# A minibinder against a capsid protein small subunit

The target is a capsid protein small subunit from Enterobacteriaceae. Its site combines a short helix near the N-terminus with a neighboring surface of strands and loops, and the binder is a helical miniprotein of 84 residues. All structures and binding outcomes here are computed, not measured.

Target sequence: MDTPYIELFAGSQQVSTTLVHFAADAGVIQEFTPLMLADNGEFKPWDGQESGKAVYLTSYPVDTSKQKSAQCYKTGIFNIAAVNWPESVDTDAKKCAAFAGSGVSVQPLAR

Starting binder: SDLFSEEDIRRYAKFVKKHFPDLTEDQLFVVVFMLAYNYGGEDLSEEELESLAKMFIYKAKKYELTKEQLSEEFNEQLERILNQ

Predicted complex (target, then binder):
């Protein structure tokens, strides 16, 4: 089966999304960026400092000065190489621990 | 493959054509398919539906997805709905 659609749904677990509202200082966010909780239930790029604080994964690029919310992934198993990791997150162990406690996880694609 | 609700497909097609009128036929078909496949039967607000459509439009364009990659049954169903 030849479907680029598979890049949306890595692994065997069903992917789901939720509408996420961005913090005022969230900036321009690339596709597949881990998000962490900010103030007032809003989200911004995860800073890479604390394991388990990545909650959602962005589904497409967003300039938050122009668009204040977007559908983001809340569950699913994603290709670890496709994620836009902070520079300080430079090992697979740190990457796999980023989403601990979230419905999102990462691994190499099983192919 | 799964059967999609005709009511869902009709609602999604109408919404996407109204809010994103410049899509190609391939993009329209792919986006409606992704909405039905992933969110059929969901009680989505207009804000949620628009945000999902934007996400799927991005993917359809980025990966140059075509209606030929979708099930023949779905394409025939949507074509019938669009030609009514």
């Amino acid at each position: 089966m030849d479907t680029p659609y598979i890049e949306l749904f890595a692994g065997s677990q069903q992917v789901s999304t939720t509408l996420v509202h961005f913090a005022a200082d969230a900036g321009v966010i690339q596709e597949f960026t881990p998000l962490m909780l900010a103030d007032n239930g809003e989200f911004k790029p995860w800073d890479g400092q604390e394991s388990g604080k990545a909650v959602y994964l962005t589904s497409y690029p967003v300039d938050t000065s122009k668009q204040k919310s977007a559908q983001c992934y809340k569950t699913g198993i994603f290709n670890i190489a496709a994620v836009n990791w902070p520079e300080s997150v430079d090992t697979d162990a740190k990457k796999c621990a980023a989403f601990a406690g979230s419905g999102v996880s990462v691994q190499p694609l099983a192919r | 493959s799964d059967l999609f609700s005709e009511e869902d497909i009709r609602r999604y097609a109408k919404f996407v054509k109204k809010h994103f009128p410049d899509l190609t036929e391939d993009q329209l078909f792919v986006v409606v398919f992704m909405l039905a496949y992933n969110y059929g039967g969901e009680d989505l607000s207009e804000e949620e539906l628009e945000s999902l459509a934007k996400m799927f439009i991005y993917k359809a364009k980025k990966y140059e997805l075509t209606k030929e990659q979708l099930s023949e049954e779905f394409n025939e169903q949507l074509e019938r709905i669009l030609n009514q």

At the start, binder helix 3 supplies most of the interface. Its Glu47 rests on target Leu19, its Ser51 and Leu52 meet target Gln71, and its Met55 lies against target Thr17, Ser59 and Tyr60. Further along, binder Tyr58, Lys59 and Lys62 converge on target Glu31. From helix 2, Met34 touches target Tyr5 and Tyr39 hydrogen-bonds to target Thr17. Each mutant is made from, and compared with, the current lead, meaning the best binder so far.

## Helix 3 and the target's N-terminal helix

Introducing Lys54→Gln + Lys59→His is predicted to raise binding. Binder residue 59 gives up its salt bridge to target Glu31, but the histidine keeps the hydrogen bond to the backbone of target Ser59, and both packs against and hydrogen-bonds to target Tyr5. Residue 54 only grazes target Tyr60 and Gln67, before and after. Elsewhere, binder Tyr63 settles on target Tyr5, and binder Tyr37 bonds to the backbone of target Ala10. Engaging Tyr5 may be worth more than a second lysine on Glu31. Both changes carry forward.

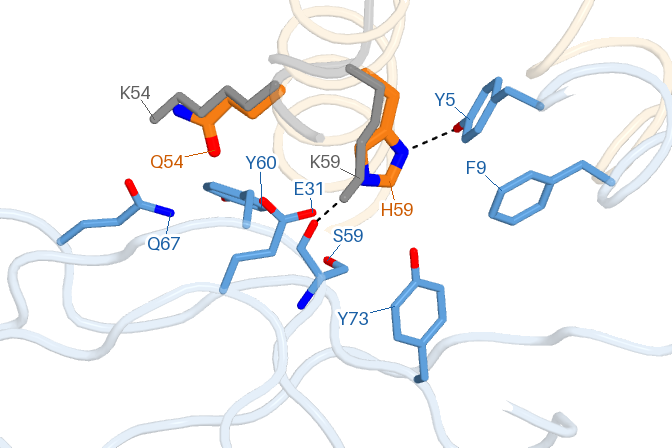
Lys59→His + Lys54→Gln near target Tyr5, Glu31, Ser59 and Tyr60, with old side chains gray, new ones orange and target residues blue. Each close-up shows one of several predicted models, with close polar atoms joined by dashes; a bond that most other predictions lack is treated as absent in the text.

The binder next takes Asp2→Asn + Asn38→Met + Gln69→Phe, and the computed outcome is an improvement. Where Asn38 only brushed target Phe9, methionine packs against it, as suits a flexible, nonpolar side chain beside an aromatic ring. Binder Phe69 lightly touches target Met1, Asp2 and Ile6, while binder residue 2 has no lasting contact. The hydrogen bond from binder Tyr37 to target Ala10 is lost. Added hydrophobic contact plausibly explains the gain, though no change is isolated. This becomes the current lead.

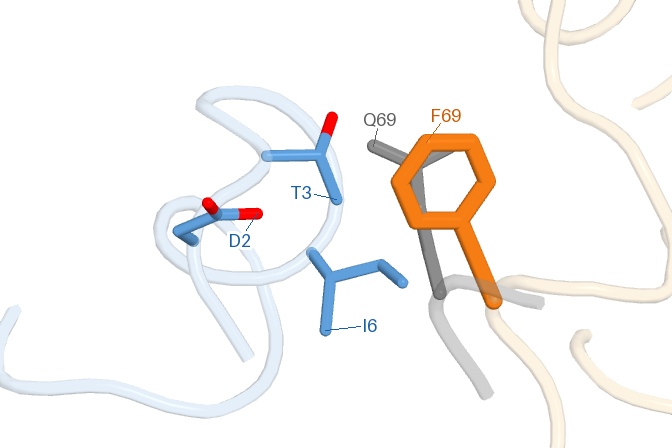
Gln69→Phe beside target Asp2, Thr3 and Ile6.

The takeaway for Tyr37→Phe + Phe56→Lys + Leu65→Tyr is that predicted binding deteriorates sharply. The binder can no longer be placed reliably, so there are no new contacts to read. In the current lead, Tyr37 sits on target Ala10, Leu65 sits on target Tyr5, and Phe56 skims target Tyr5 and Phe9. A charge and a bulkier ring may both fit poorly in this nonpolar cluster.

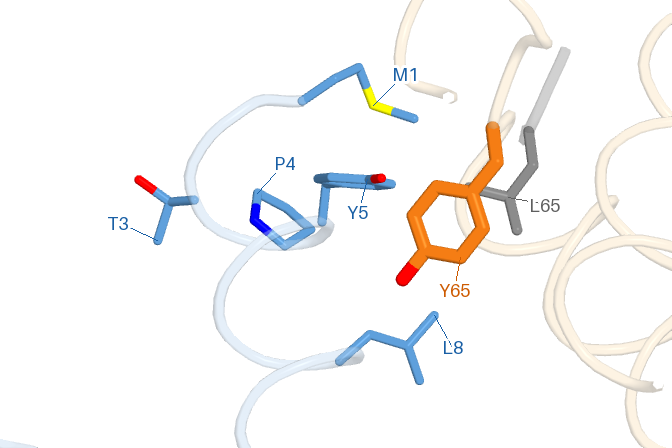
Leu65→Tyr with target Met1, Pro4, Tyr5 and Leu8.

Here we examine Glu47→Ser + Gln54→Asn + Phe56→Leu. Modelled binding is greatly diminished, with no trustworthy arrangement of the complex. All three side chains shrink. Serine probably cannot match the reach of Glu47, which lay on target Leu19 and hydrogen-bonded to target His21. Binder Gln54 and Phe56 made only marginal contact, but Phe56 is also replaced in the previous mutant, so it may help support the binder's own fold.

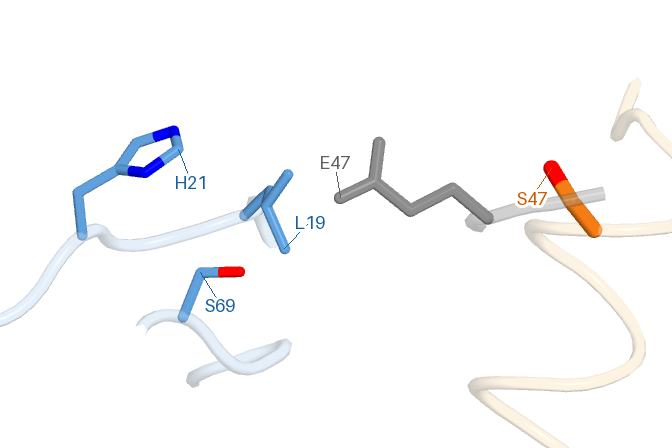
Glu47→Ser with target Leu19, His21 and Ser69.

Per the model, Ser51→Asn + His59→Asp probably impairs recognition severely. No convincing complex emerges. Binder Ser51 had hydrogen-bonded to target Gln71, and binder His59 had linked target Tyr5 and Ser59. Aspartate offers no ring for Tyr5 and would bring negative charge near target Glu31, although the asparagine could be just as responsible.

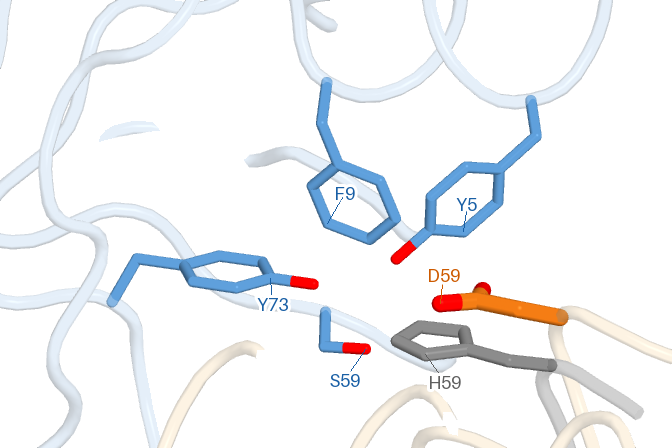
His59→Asp among target Tyr5, Phe9, Ser59 and Tyr73.

For the His59→Lys + Asn75→Ala mutant, we'd expect weaker binding than the current lead's. The restored lysine forms salt bridges with target Glu7 and Glu31 and keeps the backbone bond, but it lets go of target Tyr5, and the binder shifts. Binder Tyr63 moves from target Tyr5 to Pro4 and Glu7, while binder Met34 and Tyr37 come off target Phe9 and Ala10, respectively. Residue 75 makes no stable contact either way, so the likely lesson is that salt bridges do not repay the lost packing.

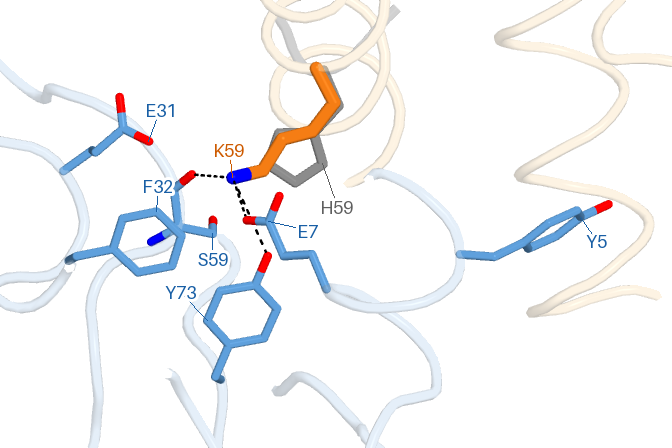
His59→Lys with target Tyr5, Glu7, Glu31 and Ser59.

## The target's strands and the loops around Glu31 and Tyr60

Introducing Ser51→Asn + Met55→Thr is predicted to lower binding drastically, leaving the binder's position unresolved. In the current lead, Met55 spreads across target Thr17, Ser59, Tyr60 and Gln71. Threonine is short, β-branched and less at home in a helix, so it probably cannot fill that space. Asn51 again accompanies a large loss, hinting at limited room beside target Gln71.

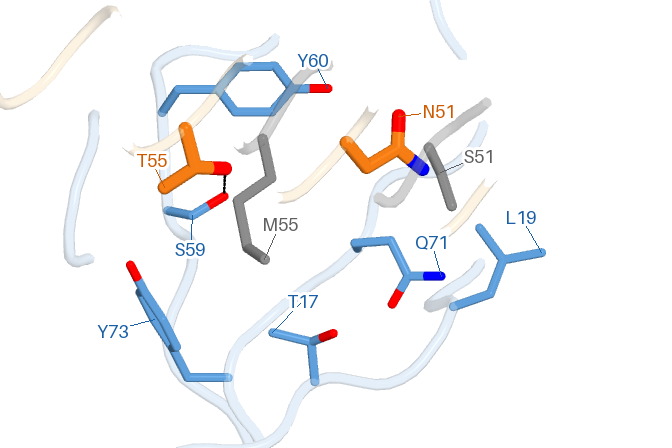
Met55→Thr + Ser51→Asn facing target Thr17, Ser59, Tyr60 and Gln71.

The changes Tyr37→Phe + Lys62→Arg are made, and the modelled result is a decline. Phe37 still rests on target Ala10, as the tyrosine did. Arg62, however, scarcely meets target Glu31, where lysine both packed and formed a salt bridge. That loss is the likelier cause: the same charge on a differently shaped side chain need not make the same ion pair.

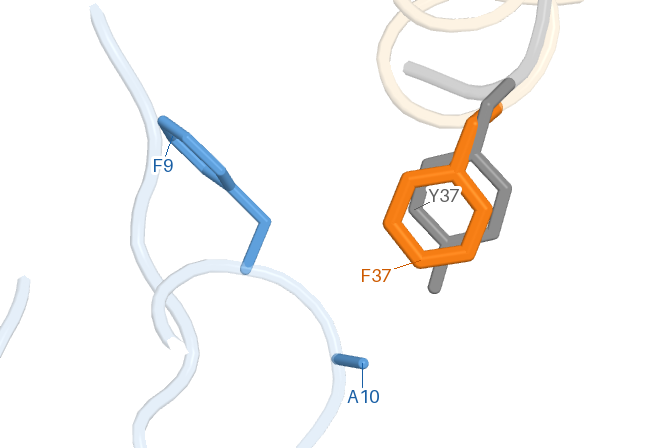
Tyr37→Phe beside target Phe9 and Ala10.

For Gln54→Ile + Lys62→Met, the upshot is that computed binding worsens. Isoleucine turns a glancing contact with target Tyr60 into real packing, but uncharged Met62 loses the salt bridge and hardly touches target Glu31. Two different replacements now suggest that the lysine's ion pair matters.

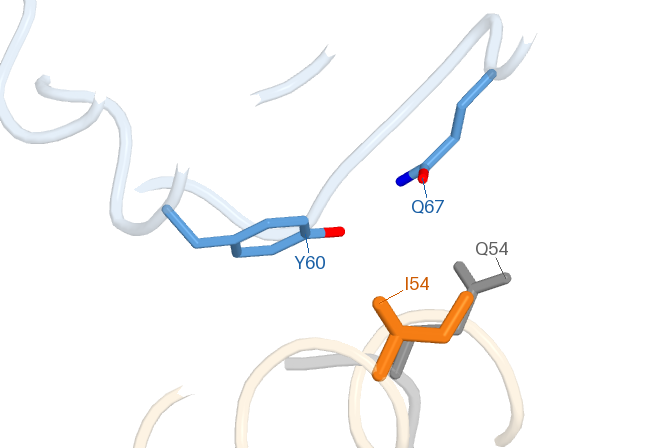
Gln54→Ile next to target Tyr60 and Gln67.

Now consider Glu47→Thr + Gln54→Val. Predicted binding is essentially unaffected. Thr47 loses the hydrogen bond to target His21 and most of the contact with target Leu19, while Val54 packs against target Tyr60 and binder Tyr63 picks up target Met1. Gains and losses may cancel, or both positions may simply be tolerant. The current lead stays.

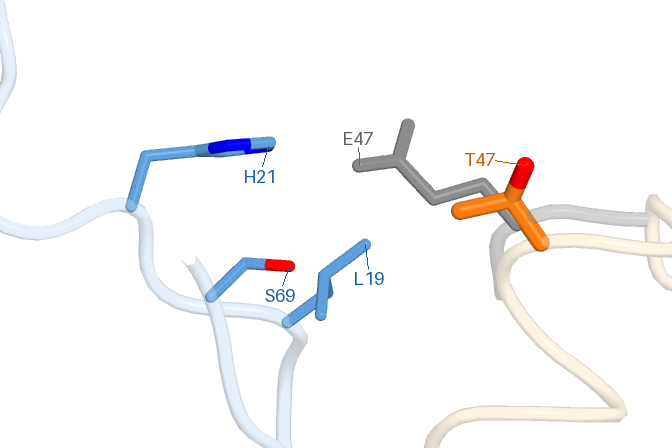
Glu47→Thr near target Leu19, His21 and Ser69.

According to the model, Met55→Thr + Phe69→Asp probably does great harm to recognition. There is no dependable bound structure. Threonine again replaces the methionine spanning target Thr17, Ser59, Tyr60 and Gln71, which strengthens the case for a long side chain there. Putting a charge where binder Phe69 brushed the target's N-terminus may add to the damage.

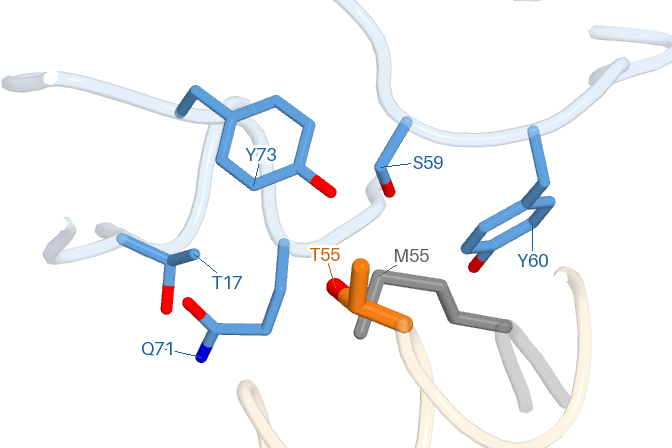
Met55→Thr with target Thr17, Ser59, Tyr60 and Gln71.

With His19→Asn + Leu52→Ala, we'd expect stronger binding than the current lead's. Binder residue 19, in helix 1, holds no lasting contact in either form. Ala52 gives up most of leucine's packing on target Gln71, and that glutamine also loses a hydrogen bond from binder Ser51 and contact with binder Met55. In exchange, Ser51 bonds to target Tyr60 and packs against target Ala70, and binder Glu48 reaches target Leu19. Trimming residue 52 may let helix 3 seat more snugly, though an effect of Asn19 cannot be excluded. Both changes enter the current lead.

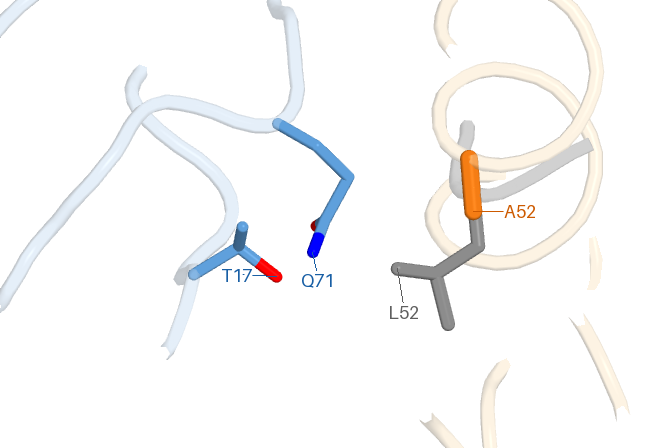
Leu52→Ala beside target Thr17 and Gln71.

## The loop after helix 3 and its neighboring helices

Introducing Leu65→Tyr + Phe69→Val is expected to lower binding a great deal. Tyr65 keeps leucine's packing on target Tyr5 and adds a hydrogen bond to its backbone. Val69 loses touch with the target, whereas Phe69 in the current lead lies against target Met1. Binder Met38, Met55 and Phe56 gain contacts with target Val15, Tyr73 and Tyr5, respectively. Losing Met1 may matter, but the contacts do not explain so large a drop.

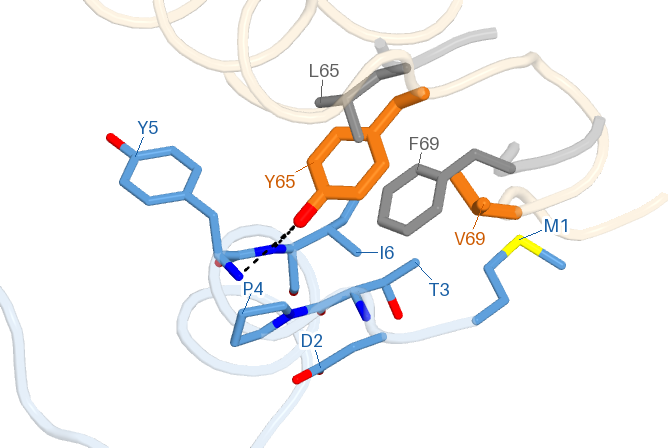
Leu65→Tyr + Phe69→Val along target Met1 through Ile6.

The binder is given Met34→Arg + Tyr37→Ala + Phe69→Met, and the predicted outcome is a steep decline, with no credible docking. Binder Met34 had covered target Tyr5 and Phe9, while binder Tyr37 lay on target Phe9 and Ala10 and bonded to the Phe9 backbone. Adding a charge and removing a ring would plausibly undo this hydrophobic patch, and the ring facing target Met1 goes too.

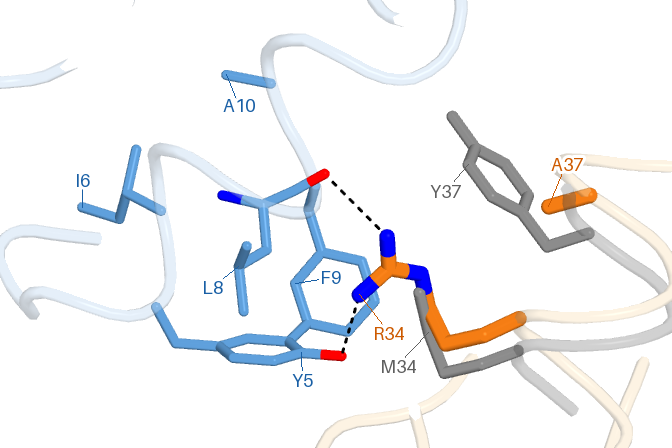
Met34→Arg + Tyr37→Ala opposite target Tyr5, Ile6, Phe9 and Ala10.

The takeaway for Ser51→Met + Tyr58→Glu + Phe69→Leu is that modelled binding falls a long way. The complex is too uncertain to interpret, but the old contacts suggest reasons. Methionine may crowd the spot where Ser51 fitted among target Tyr60, Ala70 and Gln71. Binder Tyr58 had hydrogen-bonded to target Glu31 and packed against it, Tyr60 and Pro61, so glutamate would remove that ring and set acid against acid. The part played by Leu69 cannot be separated.

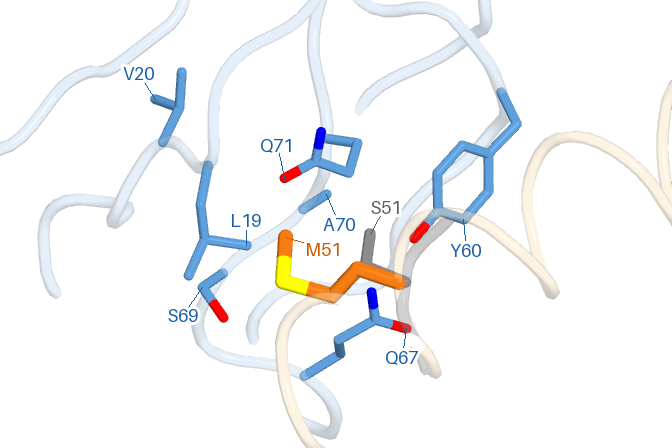
Ser51→Met, laid onto the current lead's pose, with target Leu19, Tyr60, Ala70 and Gln71.

Here we look at Lys62→Tyr + Phe69→Asn. Computed binding is much diminished, and the binder finds no well-defined position. Tyrosine cannot replace the salt bridge to target Glu31, and small, polar asparagine is probably a poor partner for target Met1. Either loss could contribute.

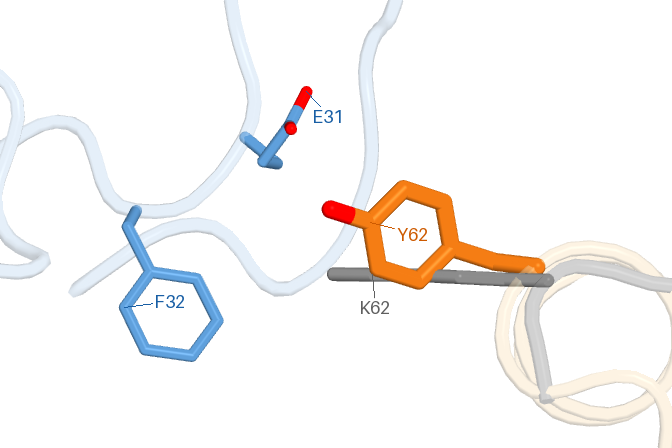
Lys62→Tyr beside target Glu31 and Phe32.

Per the model, Met38→Lys + Phe69→Met probably weakens recognition greatly. Lys38 retains the packing on target Phe9 and adds a hydrogen bond to the backbone of target Val15. Binder residue 69 trades target Met1 for Thr3, and binder Met55 regains target Gln71. These contacts alone do not account for the loss. Partly burying a lysine's charge may be costly, as may giving up the phenylalanine.

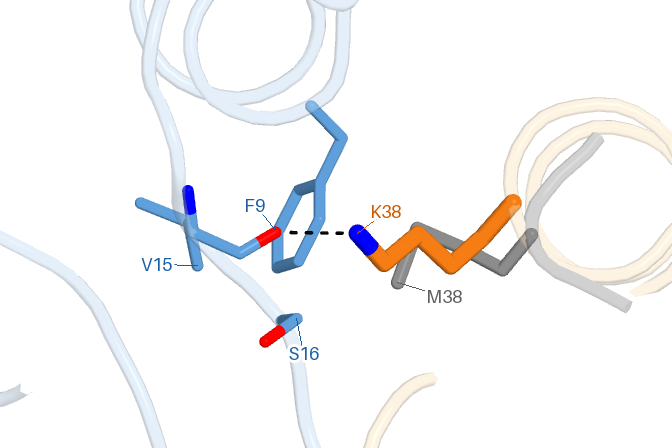
Met38→Lys with target Phe9, Val15 and Ser16.

## The whole interface

The best design is the His19→Asn + Leu52→Ala mutant, which also carries Lys54→Gln + Lys59→His and Asp2→Asn + Asn38→Met + Gln69→Phe. It is predicted to bind far better than the starting binder, and its interface is modelled with confidence.

Final binder: SNLFSEEDIRRYAKFVKKNFPDLTEDQLFVVVFMLAYMYGGEDLSEEELESAAQMFIYHAKKYELTKEFLSEEFNEQLERILNQ

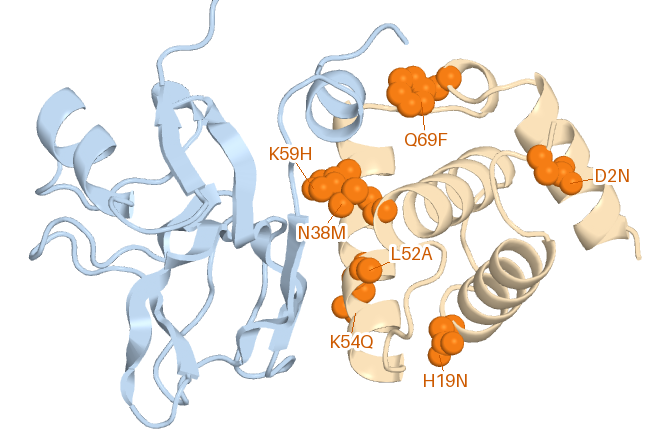
The final complex, with the target pale blue, the binder pale orange and side chains that differ from the start as orange spheres.

The predictions favor a binder that covers the target's N-terminal helix with nonpolar and aromatic side chains. Binder Met34, His59, Tyr63 and Leu65 surround target Tyr5, and binder Met34, Tyr37 and Met38 cover target Phe9. At binder position 59, a ring that also hydrogen-bonds appears preferable to a salt-bridging lysine. Binder Phe69, on target Met1, looks worth keeping, since every mutant replacing it is predicted to bind far worse, though each carries other changes.

Along helix 3, the predictions favor small residues at 51 and 52, a long methionine at 55 across target Thr17, Ser59 and Tyr60, and Tyr58 with Lys62 to hold target Glu31. Binder positions 47 and 54 seem to allow some variety, although in the final complex Glu47 hydrogen-bonds to target Ser69 and Gln54 to target Tyr60 and Gln67.

The binder changes to avoid appear to be charge at 34, 38 or 56, acids at 58 or 59, added bulk at 51 or 65, a short side chain at 55, and replacement of Phe56 or Lys62. Because the changes always come in groups, each of these preferences remains an inference.